Client: The target is the CATRA-Associated Small Protein domain-containing protein from Nonomuraea.

Target sequence: MDRARAVTILRAISGYQLSEGRWARVDRALRALEEAARSGDQRAAALAVRDLDLVGPVRLRNRHGDPPRRPIPEETRERLNRLVVEFEEREPAEDG

Starting nanobody: QVQLQESGGGLVQPGGSLRLSCAASGFLLSDYDNYWVRQAPEKGLEWVSTIRKDDNKIYYKDSVKGRFTVSRDNAKNTLYLQMNSLKPEDAAQYYCATVDESGGNSVYRGQGTQVTVSS

In silico complex, binder last:
Amino acid sequence: MDRARAVTILRAISGYQLSEGRWARVDRALRALEEAARSGDQRAAALAVRDLDLVGPVRLRNRHGDPPRRPIPEETRERLNRLVVEFEEREPAEDG
Amino acid sequence: QVQLQESGGGLVQPGGSLRLSCAASGFLLSDYDNYWVRQAPEKGLEWVSTIRKDDNKIYYKDSVKGRFTVSRDNAKNTLYLQMNSLKPEDAAQYYCATVDESGGNSVYRGQGTQVTVSS
Repeated sequence: MDRARAVTILRAISGYQLSEGRWARVDRALRALEEAARSGDQRAAALAVRDLDLVGPVRLRNRHGDPPRRPIPEETRERLNRLVVEFEEREPAEDG
Repeated sequence: QVQLQESGGGLVQPGGSLRLSCAASGFLLSDYDNYWVRQAPEKGLEWVSTIRKDDNKIYYKDSVKGRFTVSRDNAKNTLYLQMNSLKPEDAAQYYCATVDESGGNSVYRGQGTQVTVSS
């Protein structure tokens, strides 16, 4: 699993508007990623990242009848940000 | 210039205590969620604690609950980590960090301070 790619995916998710059901899928994948990182299981980590990548915005379509979309729930955001902090290798110091 | 400066690390025996400080300049810690993370040799970064900007709620990694206490002094723009009942597994380089959600969740982290636990 590529940590830089994982961070990119995580950052994108923080700004999504998803249904409650899709946020539940995000939260499960984040928990799987946490466990995989703790155990050093690179295959499980890659699968969790793939699940996160697949949850993103799909096609635009008529929202009539669709479940309402909402921003990232607070608990999910907290879990996501902990992973961003853990996976961020190190950004070079930037002047100015 | 944005800067985070950790201090207070050192050598301590198992069961001992240390207090880490993280002084920020160039921005207000209270404008962001603040984190303590740590890195043991040959391991990845591990989240330890969060203090949220909006309501000052505090979260701890389970293995440090009851032993570690995070606090923030907004007047001094400084984050603290009081570490009690230290174990060998707590030995690590400790960093404070912020996440800027308005800037695409970019992470800013200091240079760290070393905590060594040995008998």

Consultant: All structures and changes in binding discussed here are predictions, not measurements.

Client: What does N105G, in the binder's CDR3, do?

Consultant: The modelled interface holds level, so the parent sequence, our running best, stays. Glycine loses asparagine's hydrogen bonds to target S14 and N81 but keeps the backbone bond to target R11, suggesting that this side chain is dispensable.

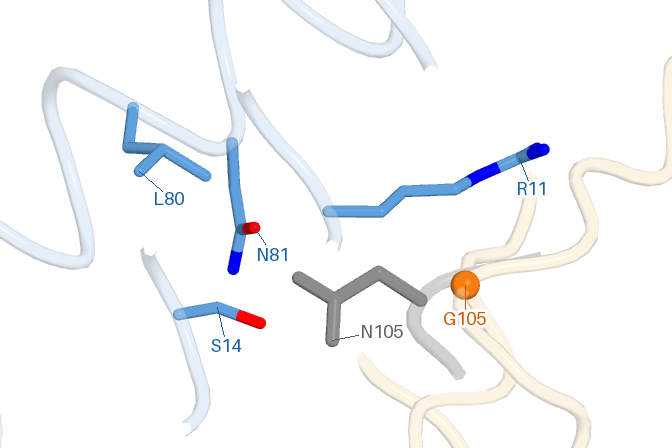
N105G beside target R11, S14 and N81, with the old side chain gray, the new residue orange and the target blue. Here and below, any dashes link polar atoms that lie close in one sampled model; only those that persist from model to model count as bonds in the text.

Client: And Y35W, in CDR1?

Consultant: That swap is predicted to destabilize the complex severely. Tyrosine rests against target V85, whereas the tryptophan variant cannot be placed reliably. The larger ring may not fit against the target helix.

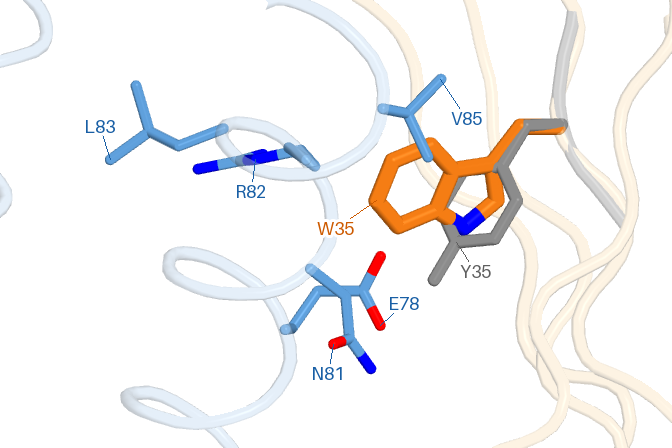
Y35W overlaid on the parent's pose, near target N81, R82 and V85.

Client: What about E101Y, in CDR3?

Consultant: Predicted stability is about the same. The salt bridge to target R77 goes, but tyrosine keeps a hydrogen bond to target N81 and also packs against it, which may compensate. The swap is not kept.

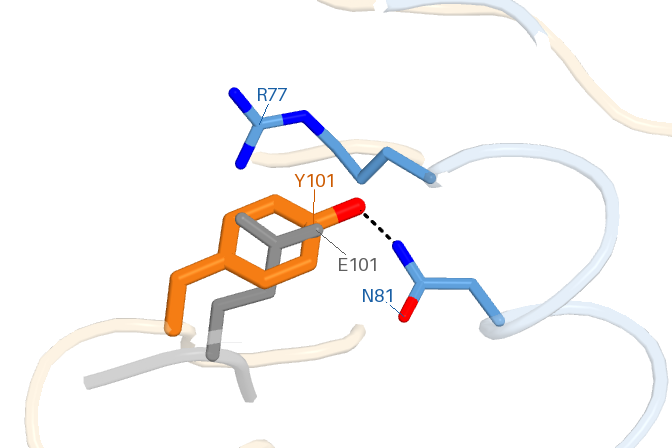
E101Y with target R77 and N81.

Client: Suppose CDR3 takes N105Q and V107H together.

Consultant: The modelled interface deteriorates. In the parent sequence, V107 lies against target V84, V85 and E88, while the variant has no dependable pose. Polar histidine may suit those valines poorly, though either swap could be responsible.

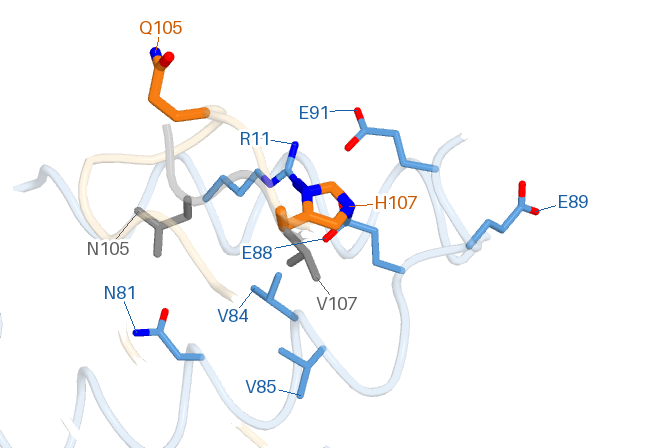
N105Q and V107H near target R11, N81, V84, V85 and E88.

Client: How about Y59V in CDR2 with N105W?

Consultant: There is little predicted change, and neither is kept. Valine gives up tyrosine's packing on target E78 and only grazes target R82. Tryptophan trades side-chain hydrogen bonds for packing on target R11, S14 and N81, with the backbone bond intact. A loss and a gain may cancel, or both may matter little.

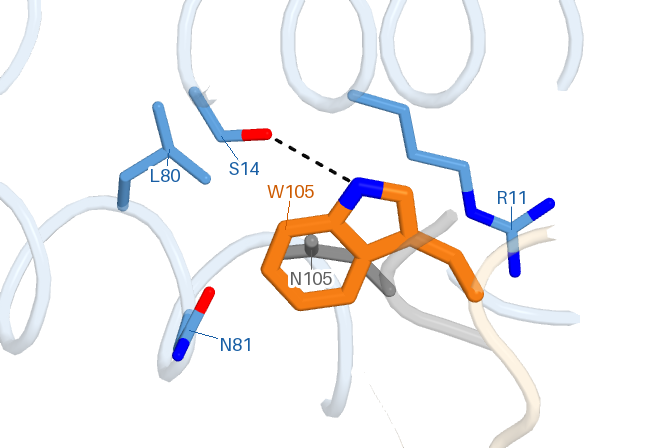
N105W with target R11, S14 and N81.

Client: What happens with Y35E plus T50N, in CDR2?

Consultant: The modelled interface deteriorates sharply, leaving no trustworthy pose. Binder T50 only brushes target E78 and R82 in the parent sequence. Replacing the ring beside target V85 with a charge is a plausible cause, but the swaps are not separated.

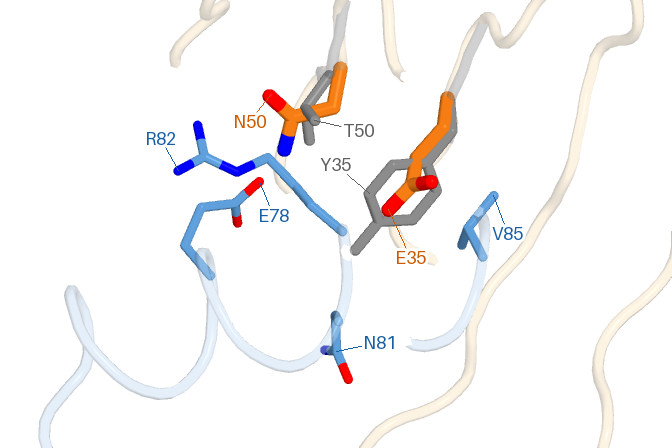
Y35E and T50N overlaid on the parent's pose, near target E78, R82 and V85.

Client: And D55G in CDR2 with S106P in CDR3?

Consultant: The pair is predicted to be neutral and is set aside. Binder position 55 has no lasting contact either way, and proline, like serine, skims target R11. Binder Y35 gains a hydrogen bond to target E78, perhaps offsetting those that binder E101 and N105 lose with target N81.

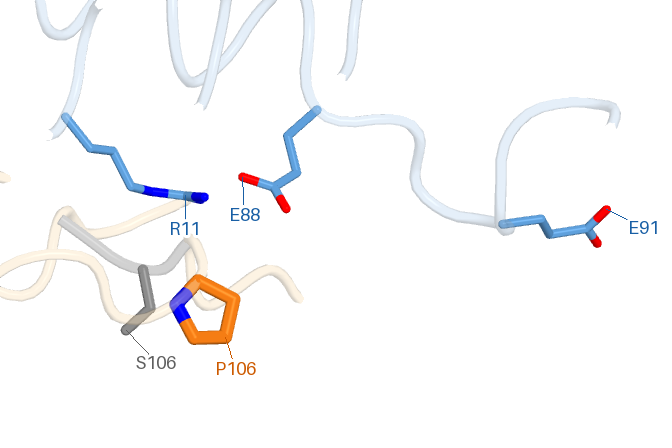
S106P with target R11, E88 and E91.

Client: What if N105G comes with V107I?

Consultant: Together they are predicted to destabilize the complex, and its arrangement becomes uncertain. Since N105G alone is neutral, suspicion falls on isoleucine, which may crowd target V84 and V85, or on the combination.

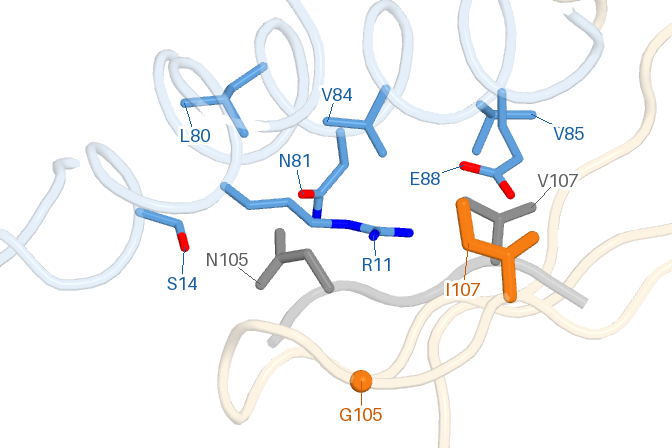
N105G and V107I near target R11, N81, V84 and V85.

Client: How do G104W and N105Q fare in that loop?

Consultant: The modelled interface deteriorates. Binder G104 lightly touches target R11 in the parent sequence, and the variant has no reliable contacts to compare. The loop may need glycine's small size or flexibility, but glutamine could share the blame.

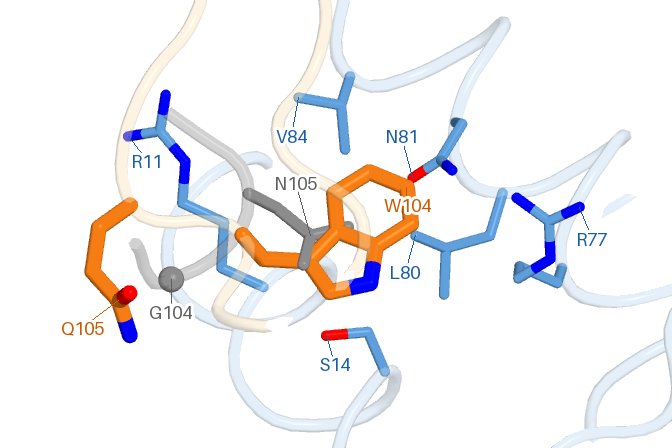
G104W and N105Q overlaid on the parent's pose, near target R11, S14 and N81.

Client: What does N56S do in CDR2?

Consultant: It is predicted to stabilize the complex, and it enters the parent sequence. Neither asparagine nor serine makes steady contact with the target, so the contacts do not explain the gain.

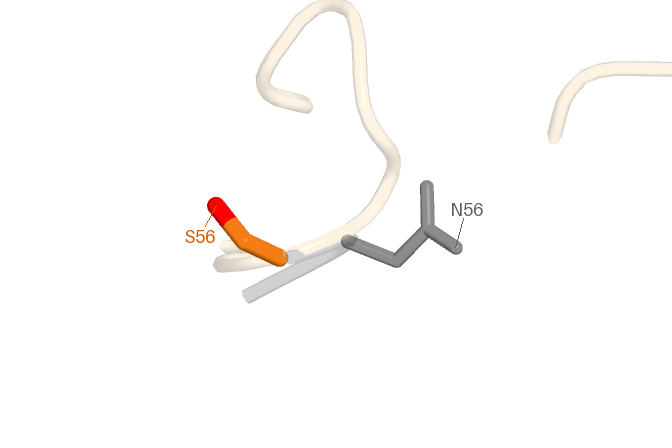
N56S, with no target residue near enough to draw.

Client: And R52K with Y59F, also in CDR2?

Consultant: Against the new parent sequence, the modelled interface deteriorates. Lysine keeps arginine's salt bridge to target E74 and adds one to target E78. Phenylalanine still packs on that E78 but lacks the hydroxyl that bonds to target E74, and binder D33 loses its bridge to target R77. These losses may outweigh the new charge pair.

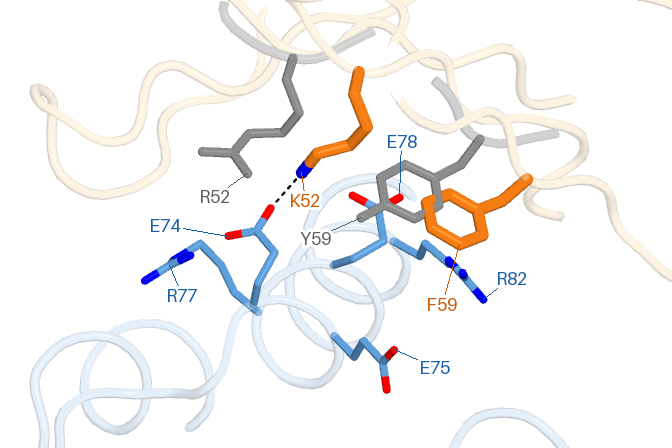
R52K and Y59F with target E74, R77 and E78.

Client: What about R52E with N105D?

Consultant: Strong destabilization is predicted, with no convincing pose. R52E puts an acid where arginine pairs with target E74, so repulsion is likely. Aspartate also adds a charge where asparagine bonds to target S14 and N81, and its share is unknown.

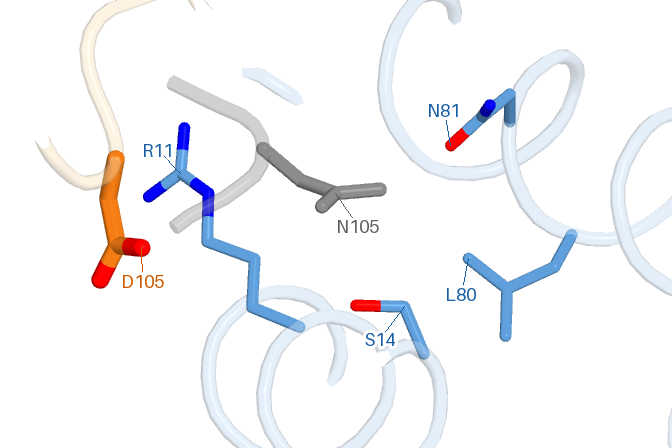
N105D overlaid on the parent's pose, near target R11, S14 and N81.

Client: Suppose CDR3 carries S106D and V107Y.

Consultant: The modelled interface deteriorates greatly, and the binder's placement is unresolved. Tyrosine may be too large for valine's spot on target V84 and V85. Aspartate, replacing a serine that hardly meets target R11, might also be repelled by target E88.

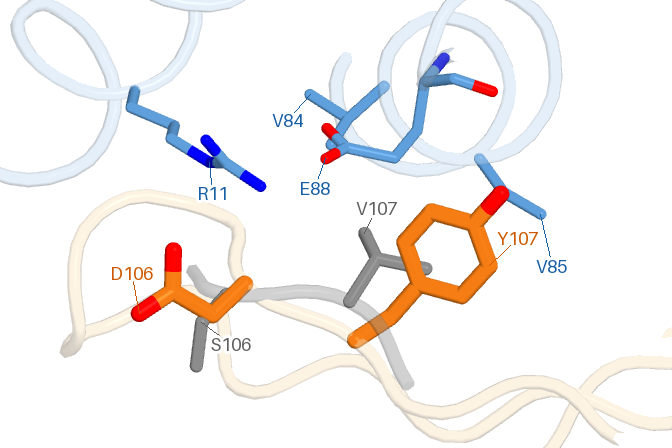
S106D and V107Y overlaid on the parent's pose, near target R11, V84, V85 and E88.

Client: How about L28T in CDR1 with G103N in CDR3?

Consultant: The modelled interface improves, and both swaps join the parent sequence. Neither position has a persistent target contact before or after, so the cause is unclear and neither swap can take sole credit.

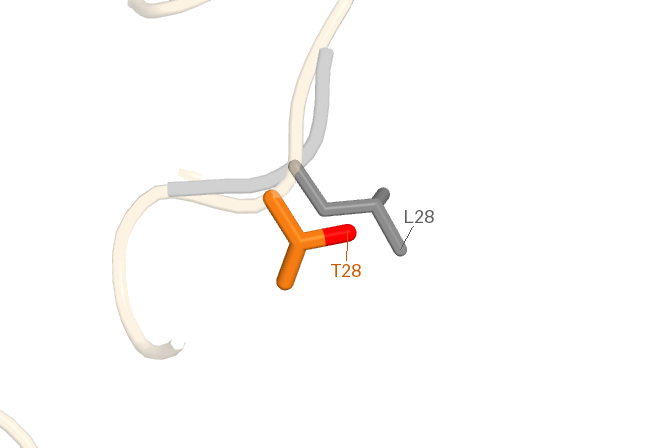
L28T, with no target residue near enough to draw.

Client: What does Y35L do?

Consultant: It is predicted to destabilize the complex. Leucine still reaches target V85, but binder T50 loses the hydrogen bond and packing it makes with target E78 in the current parent sequence. Tyrosine may therefore help position its neighbours as well as supply a nonpolar surface.

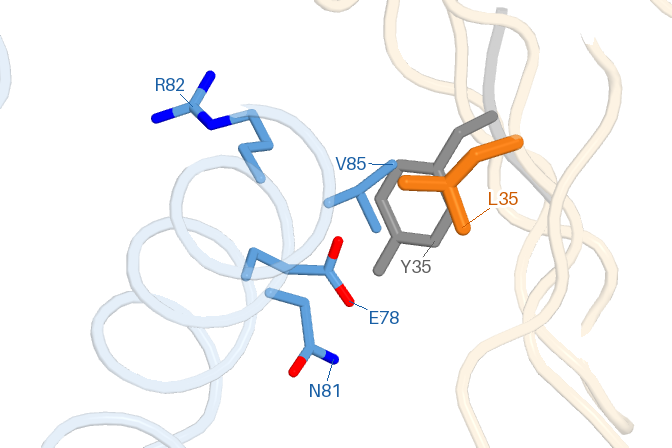
Y35L with target E78, R82 and V85.

Client: And Y35Q with Y59T?

Consultant: Here the modelled interface deteriorates badly, and no pose is credible. The swaps remove the ring on target V85 and the tyrosine that packs on target E78 and now bonds to target E75. An earlier variant tolerates valine at binder position 59, so Y35Q is the likelier cause.

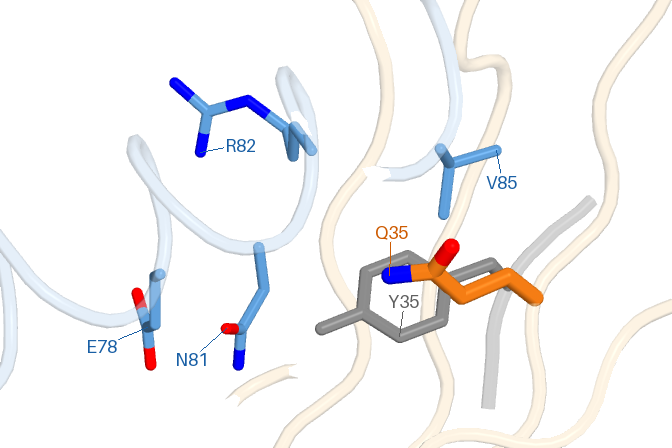
Y35Q with target E78, R82 and V85.

Client: What about V99L, in CDR3?

Consultant: This swap is predicted to stabilize the complex and is carried forward. Valine scarcely reaches target N81 and V85, while the longer leucine packs against both and against target V84, probably filling a gap. The gain comes even though binder D33 loses its salt bridge to target R77, although D33 also escapes the like charge of target E78.

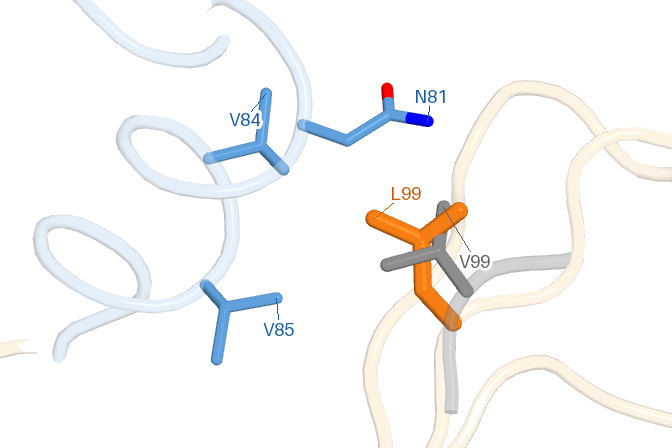
V99L with target N81, V84 and V85.

Client: How does V107A compare?

Consultant: The modelled interface deteriorates. Alanine keeps valine's contact with target E88 but loses target V85, apparently being too short to cover that nonpolar patch.

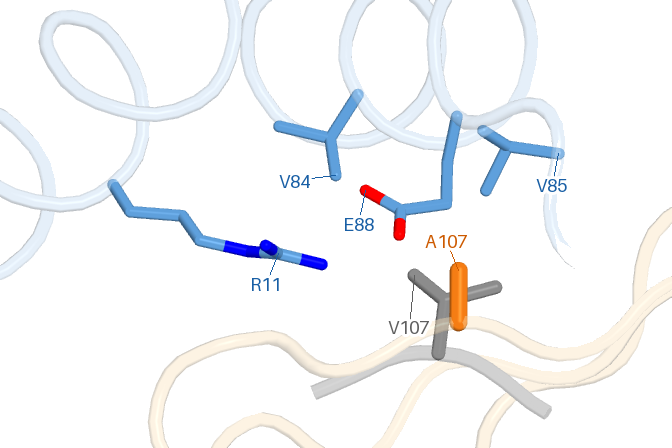
V107A with target V84, V85 and E88.

Client: And A97M, at the base of CDR3?

Consultant: The prediction is a destabilized complex. Methionine packs on target V85, which alanine hardly reaches, and binder V37 and N105 gain packing too. However, binder L99 loses target V85, and binder R52 loses a salt bridge to target E78. Methionine may be competing for space that leucine fills better.

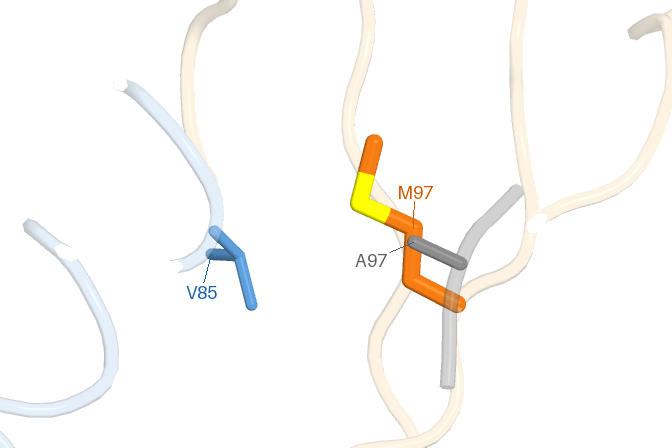
A97M with target V85.

Client: Which design comes out best overall?

Consultant: The one carrying L28T, N56S, V99L and G103N. Its modelled interface improves greatly on the start, and is predicted with moderate confidence.

Final sequence: QVQLQESGGGLVQPGGSLRLSCAASGFTLSDYDNYWVRQAPEKGLEWVSTIRKDDSKIYYKDSVKGRFTVSRDNAKNTLYLQMNSLKPEDAAQYYCATLDESNGNSVYRGQGTQVTVSS

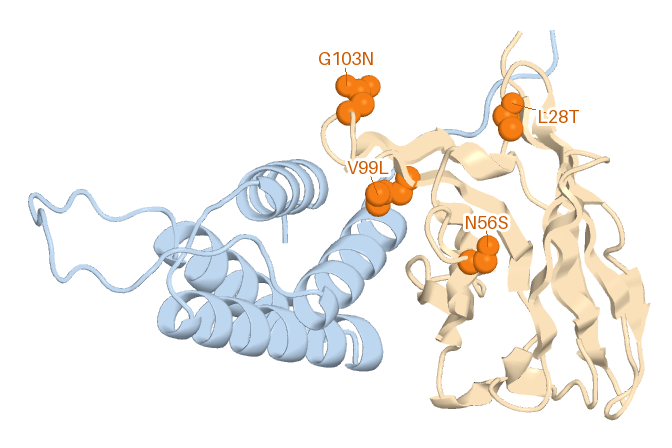
The final complex, with the target pale blue, the binder pale orange and side chains that differ from the start as orange spheres.

Client: So what does this target want from a binder?

Consultant: The predictions favor closely fitted nonpolar side chains around target V85: tyrosine at binder position 35, leucine at 99 and valine at 107, with a small alanine at 97. Alongside them, binder framework residues L45 and W47 lie against target E86, and binder R109 bonds to the backbone of target E88, though no variant tests these.

Near target E74 and E78, they favor a positive binder residue, with R52 and Y59 preferred to the lysine and phenylalanine pair. Binder positions 101 and 105 look more forgiving, the latter perhaps because it holds target R11 through its backbone. Binder S56, and T28 with N103, are favored for reasons the contacts do not show.

The predictions argue against replacing binder Y35, shrinking V107 or putting methionine at 97. From paired swaps, and so less firmly, they also discourage extra bulk at binder positions 104 and 107 and an acid at 52. Added size appears to help where it fills a gap without displacing a neighbour.